Antibody designs against immunity protein 8 of a polymorphic toxin system

The target is bacterial immunity protein 8, possibly a single domain of it: MRLVLHGVESGKYPNLRTHIPDDPEVFDDFVQVLIGRKPGKGGDGFTLRVATPAGLAASGEPELIAQSPLLVIRRFDYDTLWSWLERTVAACEAPTWDESVERLRRHFRWEFDYARK

The starting antibody Fv, numbered sequentially along each chain, is: VH: EVQLLESGGGVVQPGGSLRLSCAASGFILRNSAMNWVRQAPGRGLEWVSAIAPFFDRTYYADSVKGRFTISRDNSKNTLYLQMNSLRAEDTAVYYCAKDYSDPSIGYYGNYFDYWGQGTLVTVSS VL: DIVMTQSPLSLPVTPGEPASISCRSSQSLLSYTGDNALDWYLQKPGQSPQLLIYLASNRFSGVPDRFSGSGSGTDFTLKISRVEAEDVGVYYCMQNLGPYRTFGQGTRLEIK

This is the structural model for those sequences.
Amino acid sequence: MRLVLHGVESGKYPNLRTHIPDDPEVFDDFVQVLIGRKPGKGGDGFTLRVATPAGLAASGEPELIAQSPLLVIRRFDYDTLWSWLERTVAACEAPTWDESVERLRRHFRWEFDYARK
Amino acid sequence: EVQLLESGGGVVQPGGSLRLSCAASGFILRNSAMNWVRQAPGRGLEWVSAIAPFFDRTYYADSVKGRFTISRDNSKNTLYLQMNSLRAEDTAVYYCAKDYSDPSIGYYGNYFDYWGQGTLVTVSS
Amino acid sequence: DIVMTQSPLSLPVTPGEPASISCRSSQSLLSYTGDNALDWYLQKPGQSPQLLIYLASNRFSGVPDRFSGSGSGTDFTLKISRVEAEDVGVYYCMQNLGPYRTFGQGTRLEIK
């Protein structure tokens, strides 16, 4: 089954693609990722925390980071994030959607994690 | 303070159309899943439609699929329900309802923490 | 479709007495997180519904502690330890396992 990354969005930043931070080494955000199956425009929502080390320090969790999933990057760069997401999504392809979602849940929080076992 | 205010209800003939609006304040509409729930006179609650946060994926009850369209305009912080090919059984008070969310921890629940006051749609010949 | 069945449908109660409302689902509501995707709403006369209990057992903000929810899988219960006059209305359970939601038929609680 072929997977496709449709988009990445943020509740904190209205346009993540064009976002230029004051300091790209200070970033901490929960991004929303739309992942579907080809062909089609639809899919399921997934959440990932993306942060820099300085961003994590500034967010008030300096002692312990227990939250998962978390992607740590050296600095915020949209194209770097997108490339990692594309590779990660492609590596999660499996024969069925359900199996693909089980692989995706290793890297992302699936929107239906709270609703169905 | 979160507030939801529905409008656009009225009387319409079978086969007609109406568009409902839900004006939202106190939160960013784009960040929340939103729902329409209806209640026929003297009857129970029936979930009608939902729109997911961010990417606007839409979901419909079988009873309205193909006839109703949920949408939103994030620049106006307003949710819509376009109702076409209306039938007598669509007569109800229509509520908009907000899913709970906490973007600061990336949490998106499916339970409704806020409801509007409702708007009445009457389909009669 | 997940069918939600409430009982009783009508519940006359003397003020100060306990009340109990049952909700049964046609499928397990246990999620991947170990939460049960079952909520309780109250619709008071002339008002919009309001959330009482989410994820089977959690009281929503501002809900009195005389309301409690319990249950797992397919069987759920809402309890009111001492019914007050302001508790009159129709109580609905709702499954929230995915994008599609289903309400129970409602239980009308009335003062005898």

All structures and effects here come from computer prediction, and none is measured.

Problem: What does light F60D, in CDR-L2, do to the starting design?

Solution: It is predicted to leave binding about the same. Neither phenylalanine nor aspartate makes steady contact with the target, which probably explains why such different side chains serve equally. The starting design remains the parent sequence, the best so far and the base for the next edits.

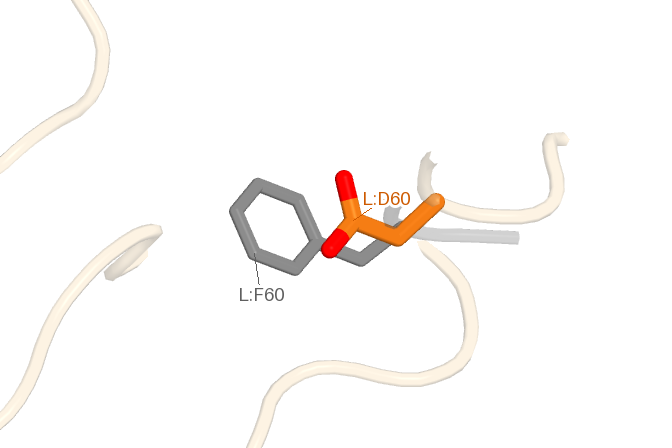
Light F60D has no target residue near enough to draw; close-ups show old side chains in gray, new ones in orange and target residues in blue. Each close-up shows one of several predicted models, with close polar atoms joined by dashes; the description keeps to bonds found in a majority of the models.

Problem: What happens with heavy Y59L in CDR-H2, light L29N and L30Q in CDR-L1, and light L97E in CDR-L3?

Solution: Predicted binding hardly changes, and the edits are dropped. Light Glu97 keeps the leucine's packing against target Ala115 and adds a salt bridge and a hydrogen bond to target Arg116. The other edited positions graze the target at most. An exposed salt bridge competes with water, which may be why it brings no net gain.

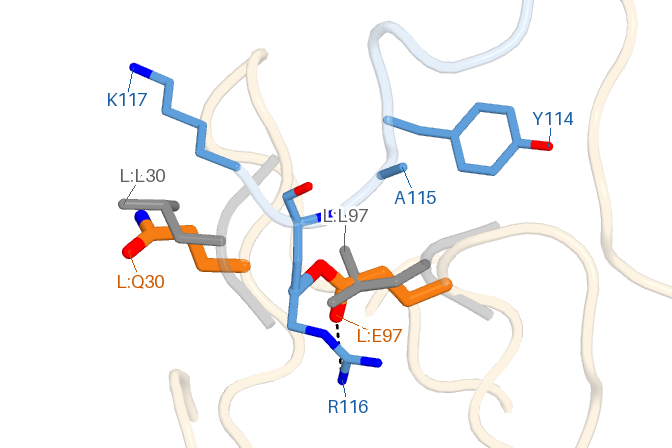
Light L97E and L30Q are shown with target Tyr114, Ala115, Arg116 and Lys117.

Problem: How does a design fare with heavy F55I in CDR-H2, heavy I105T in CDR-H3, and light Y32K and T33D in CDR-L1?

Solution: It is predicted to bind far more weakly and is set aside. No reliable bound arrangement emerges, so only the old contacts offer clues. In the parent sequence, heavy Phe55 lies across the target strands bearing Gly7 to Glu9 and Gln32 to Leu34. Light Tyr32 rests against target Arg105 and Trp110, and both it and light Thr33 make backbone hydrogen bonds with target Asp113. Heavy Ile105 is peripheral. Disturbing two patches at once may be too much, but no single edit can be blamed.

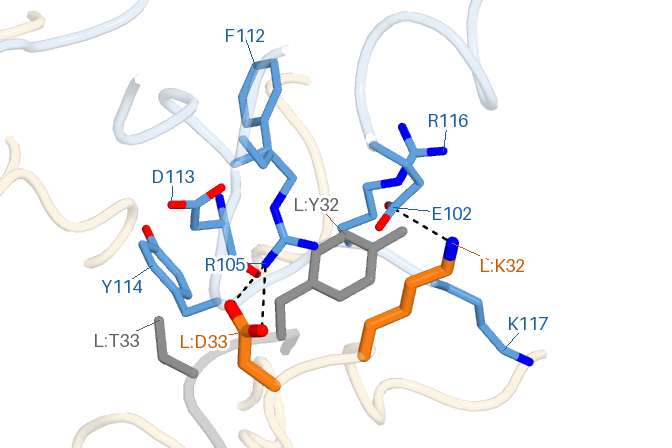
Light Y32K and T33D are shown with target Glu102, Arg105, Asp113 and Tyr114.

Problem: What is the effect of heavy R30Q, in CDR-H1?

Solution: This edit is predicted to weaken binding and is not kept. Heavy Arg30 forms a salt bridge with target Glu9 and a hydrogen bond to the backbone of target Ser10. The shorter, neutral glutamine only brushes them, and losing both links together is the likely cost.

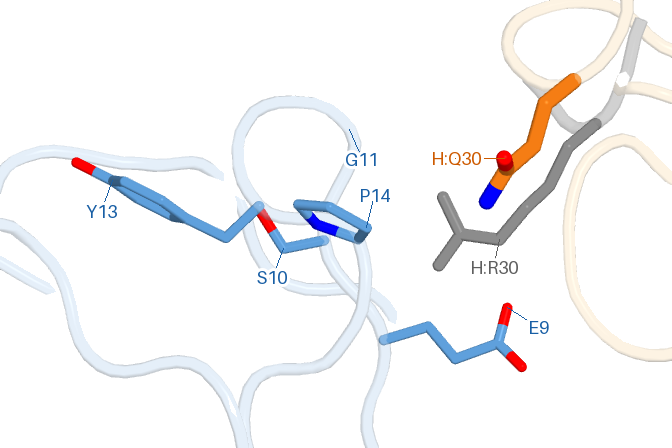
Heavy R30Q is shown with target Glu9, Ser10 and Gly11.

Problem: What follows from heavy F54V and F55Y in CDR-H2, heavy Y107R in CDR-H3, and light L29F?

Solution: The complex is predicted to be about as stable as before, so the parent sequence stays. Heavy Val54 still meets target Gln32 but no longer reaches Gly11. Heavy Tyr55 trades some packing for hydrogen bonds to the backbone of the target strands. Heavy Arg107 gives up the tyrosine's contact with target Tyr114, the salt bridge from heavy Arg30 disappears, and light position 29 stays clear of the target. Gains and losses may cancel.

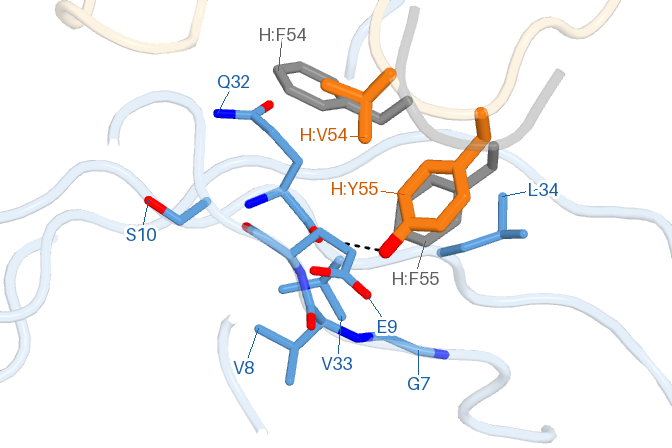
Heavy F55Y and F54V are shown with target Gly7 to Ser10 and Gln32 to Leu34.

Problem: What does heavy N110H, in CDR-H3, do?

Solution: It is predicted to strengthen binding, and this design becomes the parent sequence. The asparagine has no steady partner, whereas histidine donates a hydrogen bond to the backbone of target Glu111 and packs against target Tyr114. A polar ring seems to suit this loop, which offers both a backbone acceptor and an aromatic surface, even though light Thr33 loses its own contact with that tyrosine.

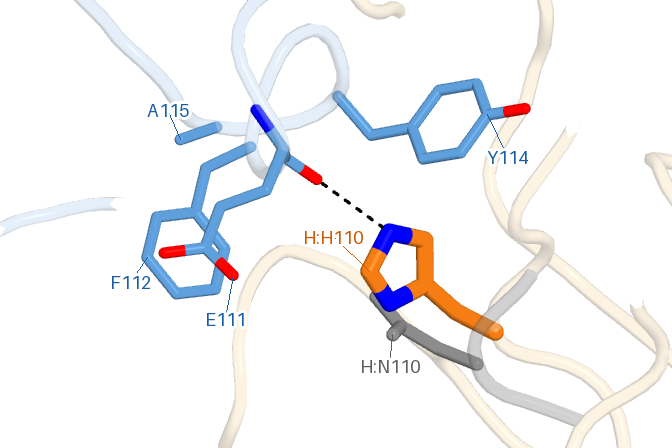
Heavy N110H is shown with target Glu111, Phe112, Tyr114 and Ala115.

Problem: What about heavy F54K and R57T in CDR-H2, heavy S104L in CDR-H3, and light Y32R?

Solution: Together they are predicted to destabilize the complex greatly, and they are discarded. The antibody cannot be placed with confidence. The edits remove heavy Phe54 from target Gly11 and Gln32, and light Tyr32 from target Arg105 and Trp110. They also remove heavy Arg57, which lies against target Leu34 and pairs with Glu111, something a short, neutral threonine is unlikely to replace. Heavy Ser104 has little contact to lose. The individual costs are unknown.

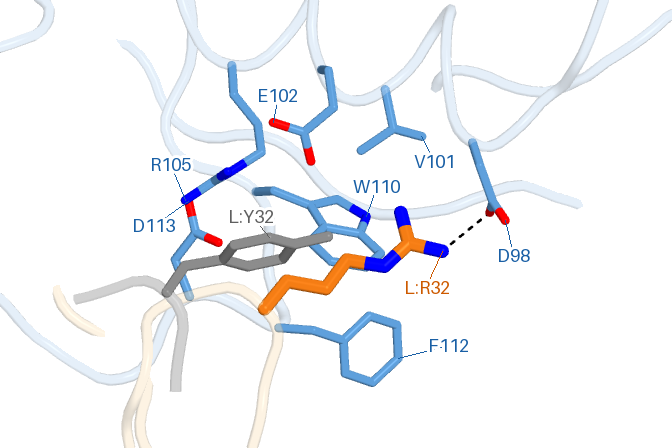
Light Y32R is shown with target Glu102, Arg105, Trp110 and Asp113.

Problem: How do heavy F55A, heavy P103V and Y108R in CDR-H3, and light T33S affect the design?

Solution: Much weaker binding is predicted, and the parent sequence stands. The new contacts are too uncertain to describe. Alanine cannot cover the strand surface under heavy Phe55, and replacing heavy Tyr108 removes a ring that packs and hydrogen-bonds with target Gln32. These losses plausibly matter more than the changes at heavy Pro103, which skims target Phe30, and light Thr33, which touches target Asp113.

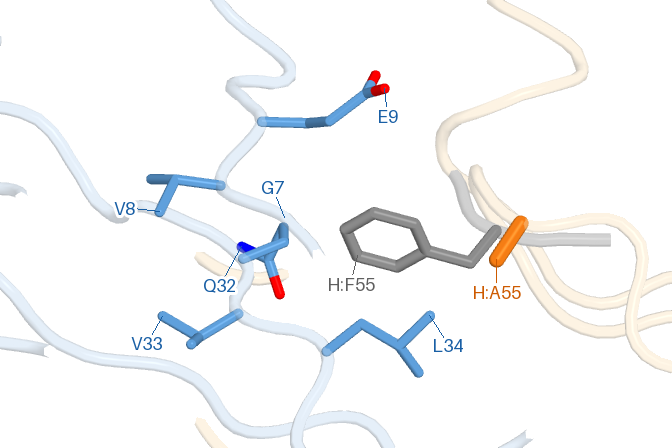
Heavy F55A, laid onto the earlier design's pose, is shown with target Gly7 to Glu9 and Gln32 to Leu34.

Problem: What does light Y32K do alone?

Solution: Predicted binding is essentially unchanged, and the edit is not adopted. Like the tyrosine, lysine lies against target Arg105 and Trp110 and keeps the backbone hydrogen bond with Asp113. It gains a salt bridge with Glu102 on the target's helix, but repulsion from nearby Arg105 may offset that. This edit alone probably does not explain the large predicted loss in the earlier design containing it.

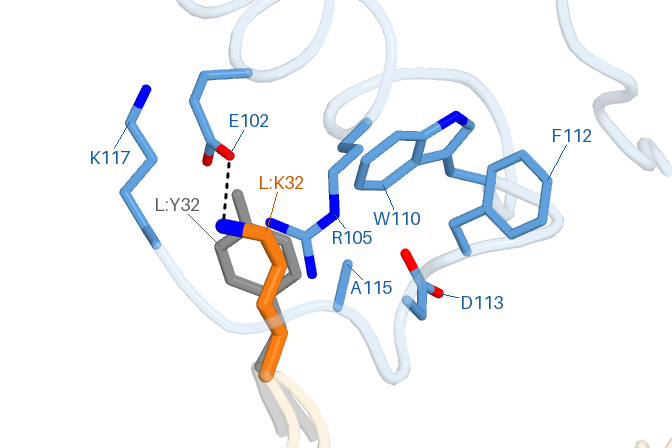
Light Y32K is shown with target Glu102, Arg105, Trp110 and Asp113.

Problem: What comes of heavy F55L, P103T, I105L and Y108F?

Solution: This design is predicted to bind much more weakly and is left behind. Heavy Leu55 still touches target Gly7, Glu9 and Leu34 but loses Gln32 and Val33. Heavy Phe108 packs against target Gln32 but lacks the tyrosine's hydroxyl and loses the hydrogen bond. Heavy positions 103 and 105 skim target Phe30 as before, so a looser hold around target Gln32 is a plausible cause.

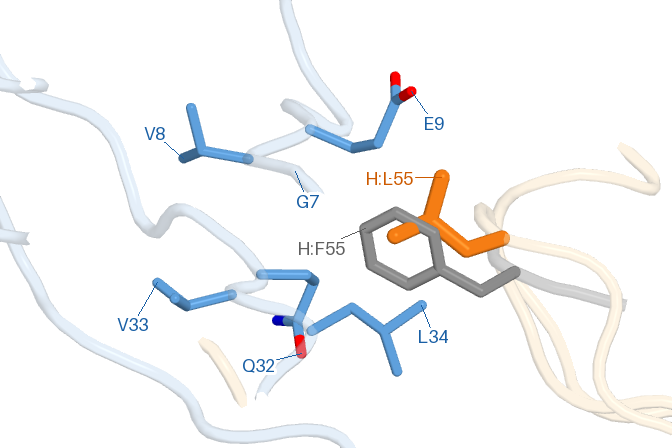
Heavy F55L is shown with target Gly7 to Glu9 and Gln32 to Leu34.

Problem: What does heavy F55Y do by itself?

Solution: It is predicted to destabilize the complex, so phenylalanine stays. Tyrosine forms hydrogen bonds to the backbone of target Gly7 and Gln32 but no longer packs against them. Its hydroxyl may cost more in fit and lost hydration than those bonds repay. In the earlier design with this edit, the accompanying changes may have masked that cost.

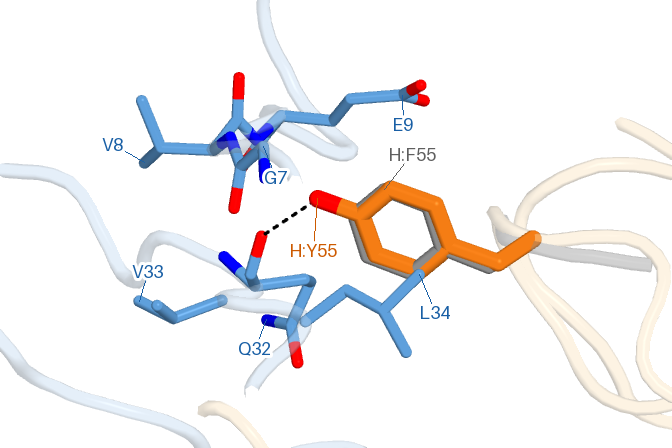
Heavy F55Y is shown with target Gly7 to Glu9 and Gln32 to Leu34.

Problem: What results from heavy R30K, F55K, G106T and Y107F?

Solution: They are predicted to weaken binding severely and are not carried forward. No dependable complex is found. Heavy Lys55 would put a charge where a nonpolar ring covers the target strands, and heavy Lys30 may not reproduce the arginine's links to target Glu9 and Ser10. Heavy Gly106 and Tyr107 touch the target only lightly, though glycine may matter for the shape of CDR-H3.

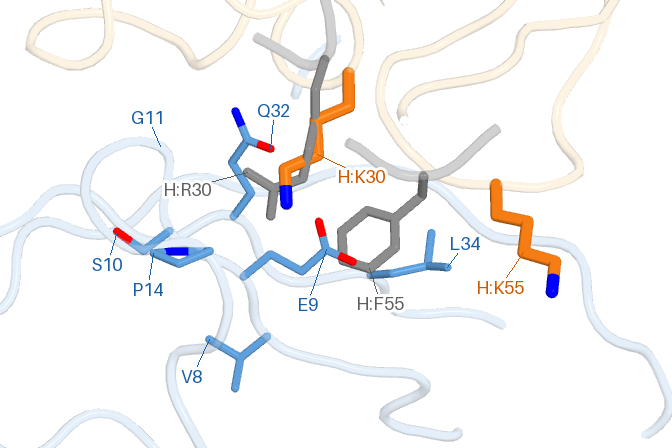
Heavy F55K and R30K are shown with target Glu9, Ser10, Gln32 and Leu34.

Problem: How does the design respond to heavy F55M and P103I with light S31T and T33S in CDR-L1?

Solution: A large drop in binding is predicted, and the parent sequence is retained. The antibody shifts on the target. Heavy Met55 touches target His6, Gly7 and Leu34, losing Glu9, Gln32 and Val33. Heavy Ile103 and light Thr31 keep the old contacts, while light Ser33 adds hydrogen bonds to target Asp113 and Tyr114. Those gains apparently cannot make up for the lost strand coverage.

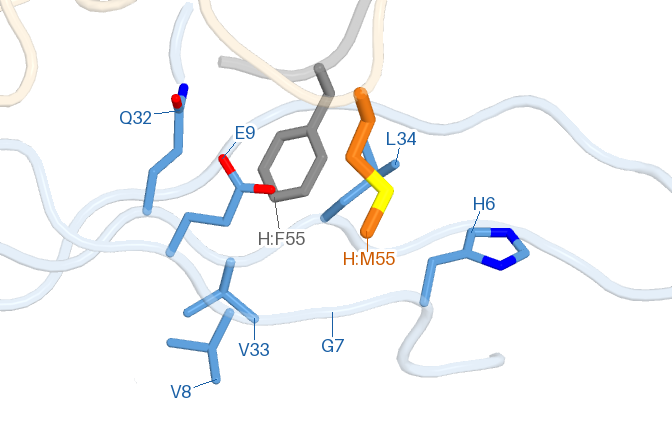
Heavy F55M is shown with target His6 to Glu9 and Gln32 to Leu34.

Problem: What happens with heavy F54I and Y107H plus light Y32K and L97K?

Solution: The design is predicted to bind more tightly, and all its edits are kept. Heavy Ile54 holds target Gln32 and exchanges Gly11 for Glu9, while heavy Asn31 takes up Gly11. Heavy His107 packs against target Ala115, where the tyrosine only grazed the loop. Light Lys32 pairs with target Glu102, and light Lys97 largely withdraws from target Tyr114 and Ala115. Heavy Arg30 loses its salt bridge but keeps its hydrogen bond to target Ser10. Since light Y32K alone makes little difference, the gain probably involves the other edits, though none can be singled out.

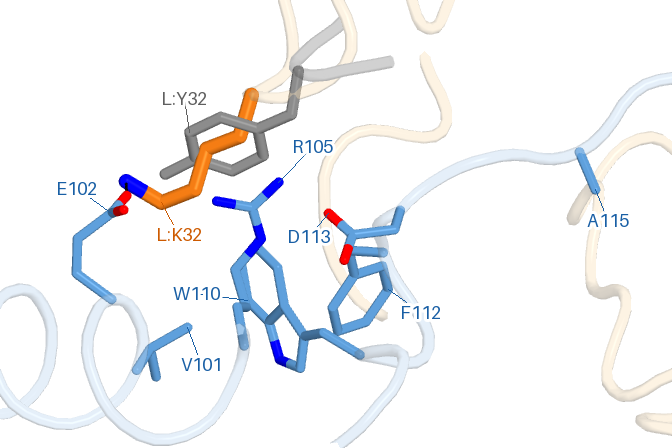
Light Y32K is shown with target Glu102, Arg105, Trp110 and Asp113.

This last design is the best overall and is predicted to bind more tightly than the start. It carries heavy F54I, Y107H and N110H with light Y32K and L97K: VH: EVQLLESGGGVVQPGGSLRLSCAASGFILRNSAMNWVRQAPGRGLEWVSAIAPIFDRTYYADSVKGRFTISRDNSKNTLYLQMNSLRAEDTAVYYCAKDYSDPSIGHYGHYFDYWGQGTLVTVSS VL: DIVMTQSPLSLPVTPGEPASISCRSSQSLLSKTGDNALDWYLQKPGQSPQLLIYLASNRFSGVPDRFSGSGSGTDFTLKISRVEAEDVGVYYCMQNKGPYRTFGQGTRLEIK

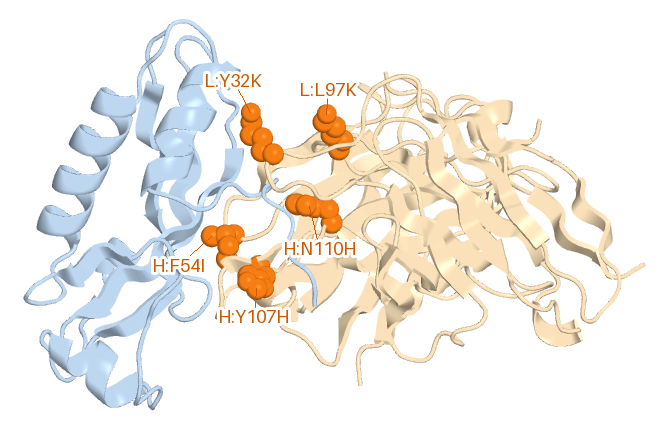
The final complex has the target in pale blue, the antibody in pale orange and the side chains that differ from the start as orange spheres.

On the target's strands, the predictions favor a flat, nonpolar phenylalanine at heavy 55. Every design replacing it is predicted to bind more weakly, apart from one unchanged combination containing tyrosine, although only tyrosine is tested alone. They also favor arginine at heavy 30, reaching target Ser10, and are compatible with a smaller hydrophobic residue at heavy 54. Heavy Arg57, paired with target Glu111, and heavy Tyr108, bonded to target Gln32, look worth keeping, though neither is changed in isolation.

At the target's C-terminal loop, the clearest preference is histidine at heavy 110, against Glu111 and Tyr114. Light 32 accepts tyrosine or lysine along target Arg105 and Trp110. The predictions argue against trading close packing on the strands for extra polar bonds, and suggest little reward from editing positions away from the target, such as light 60.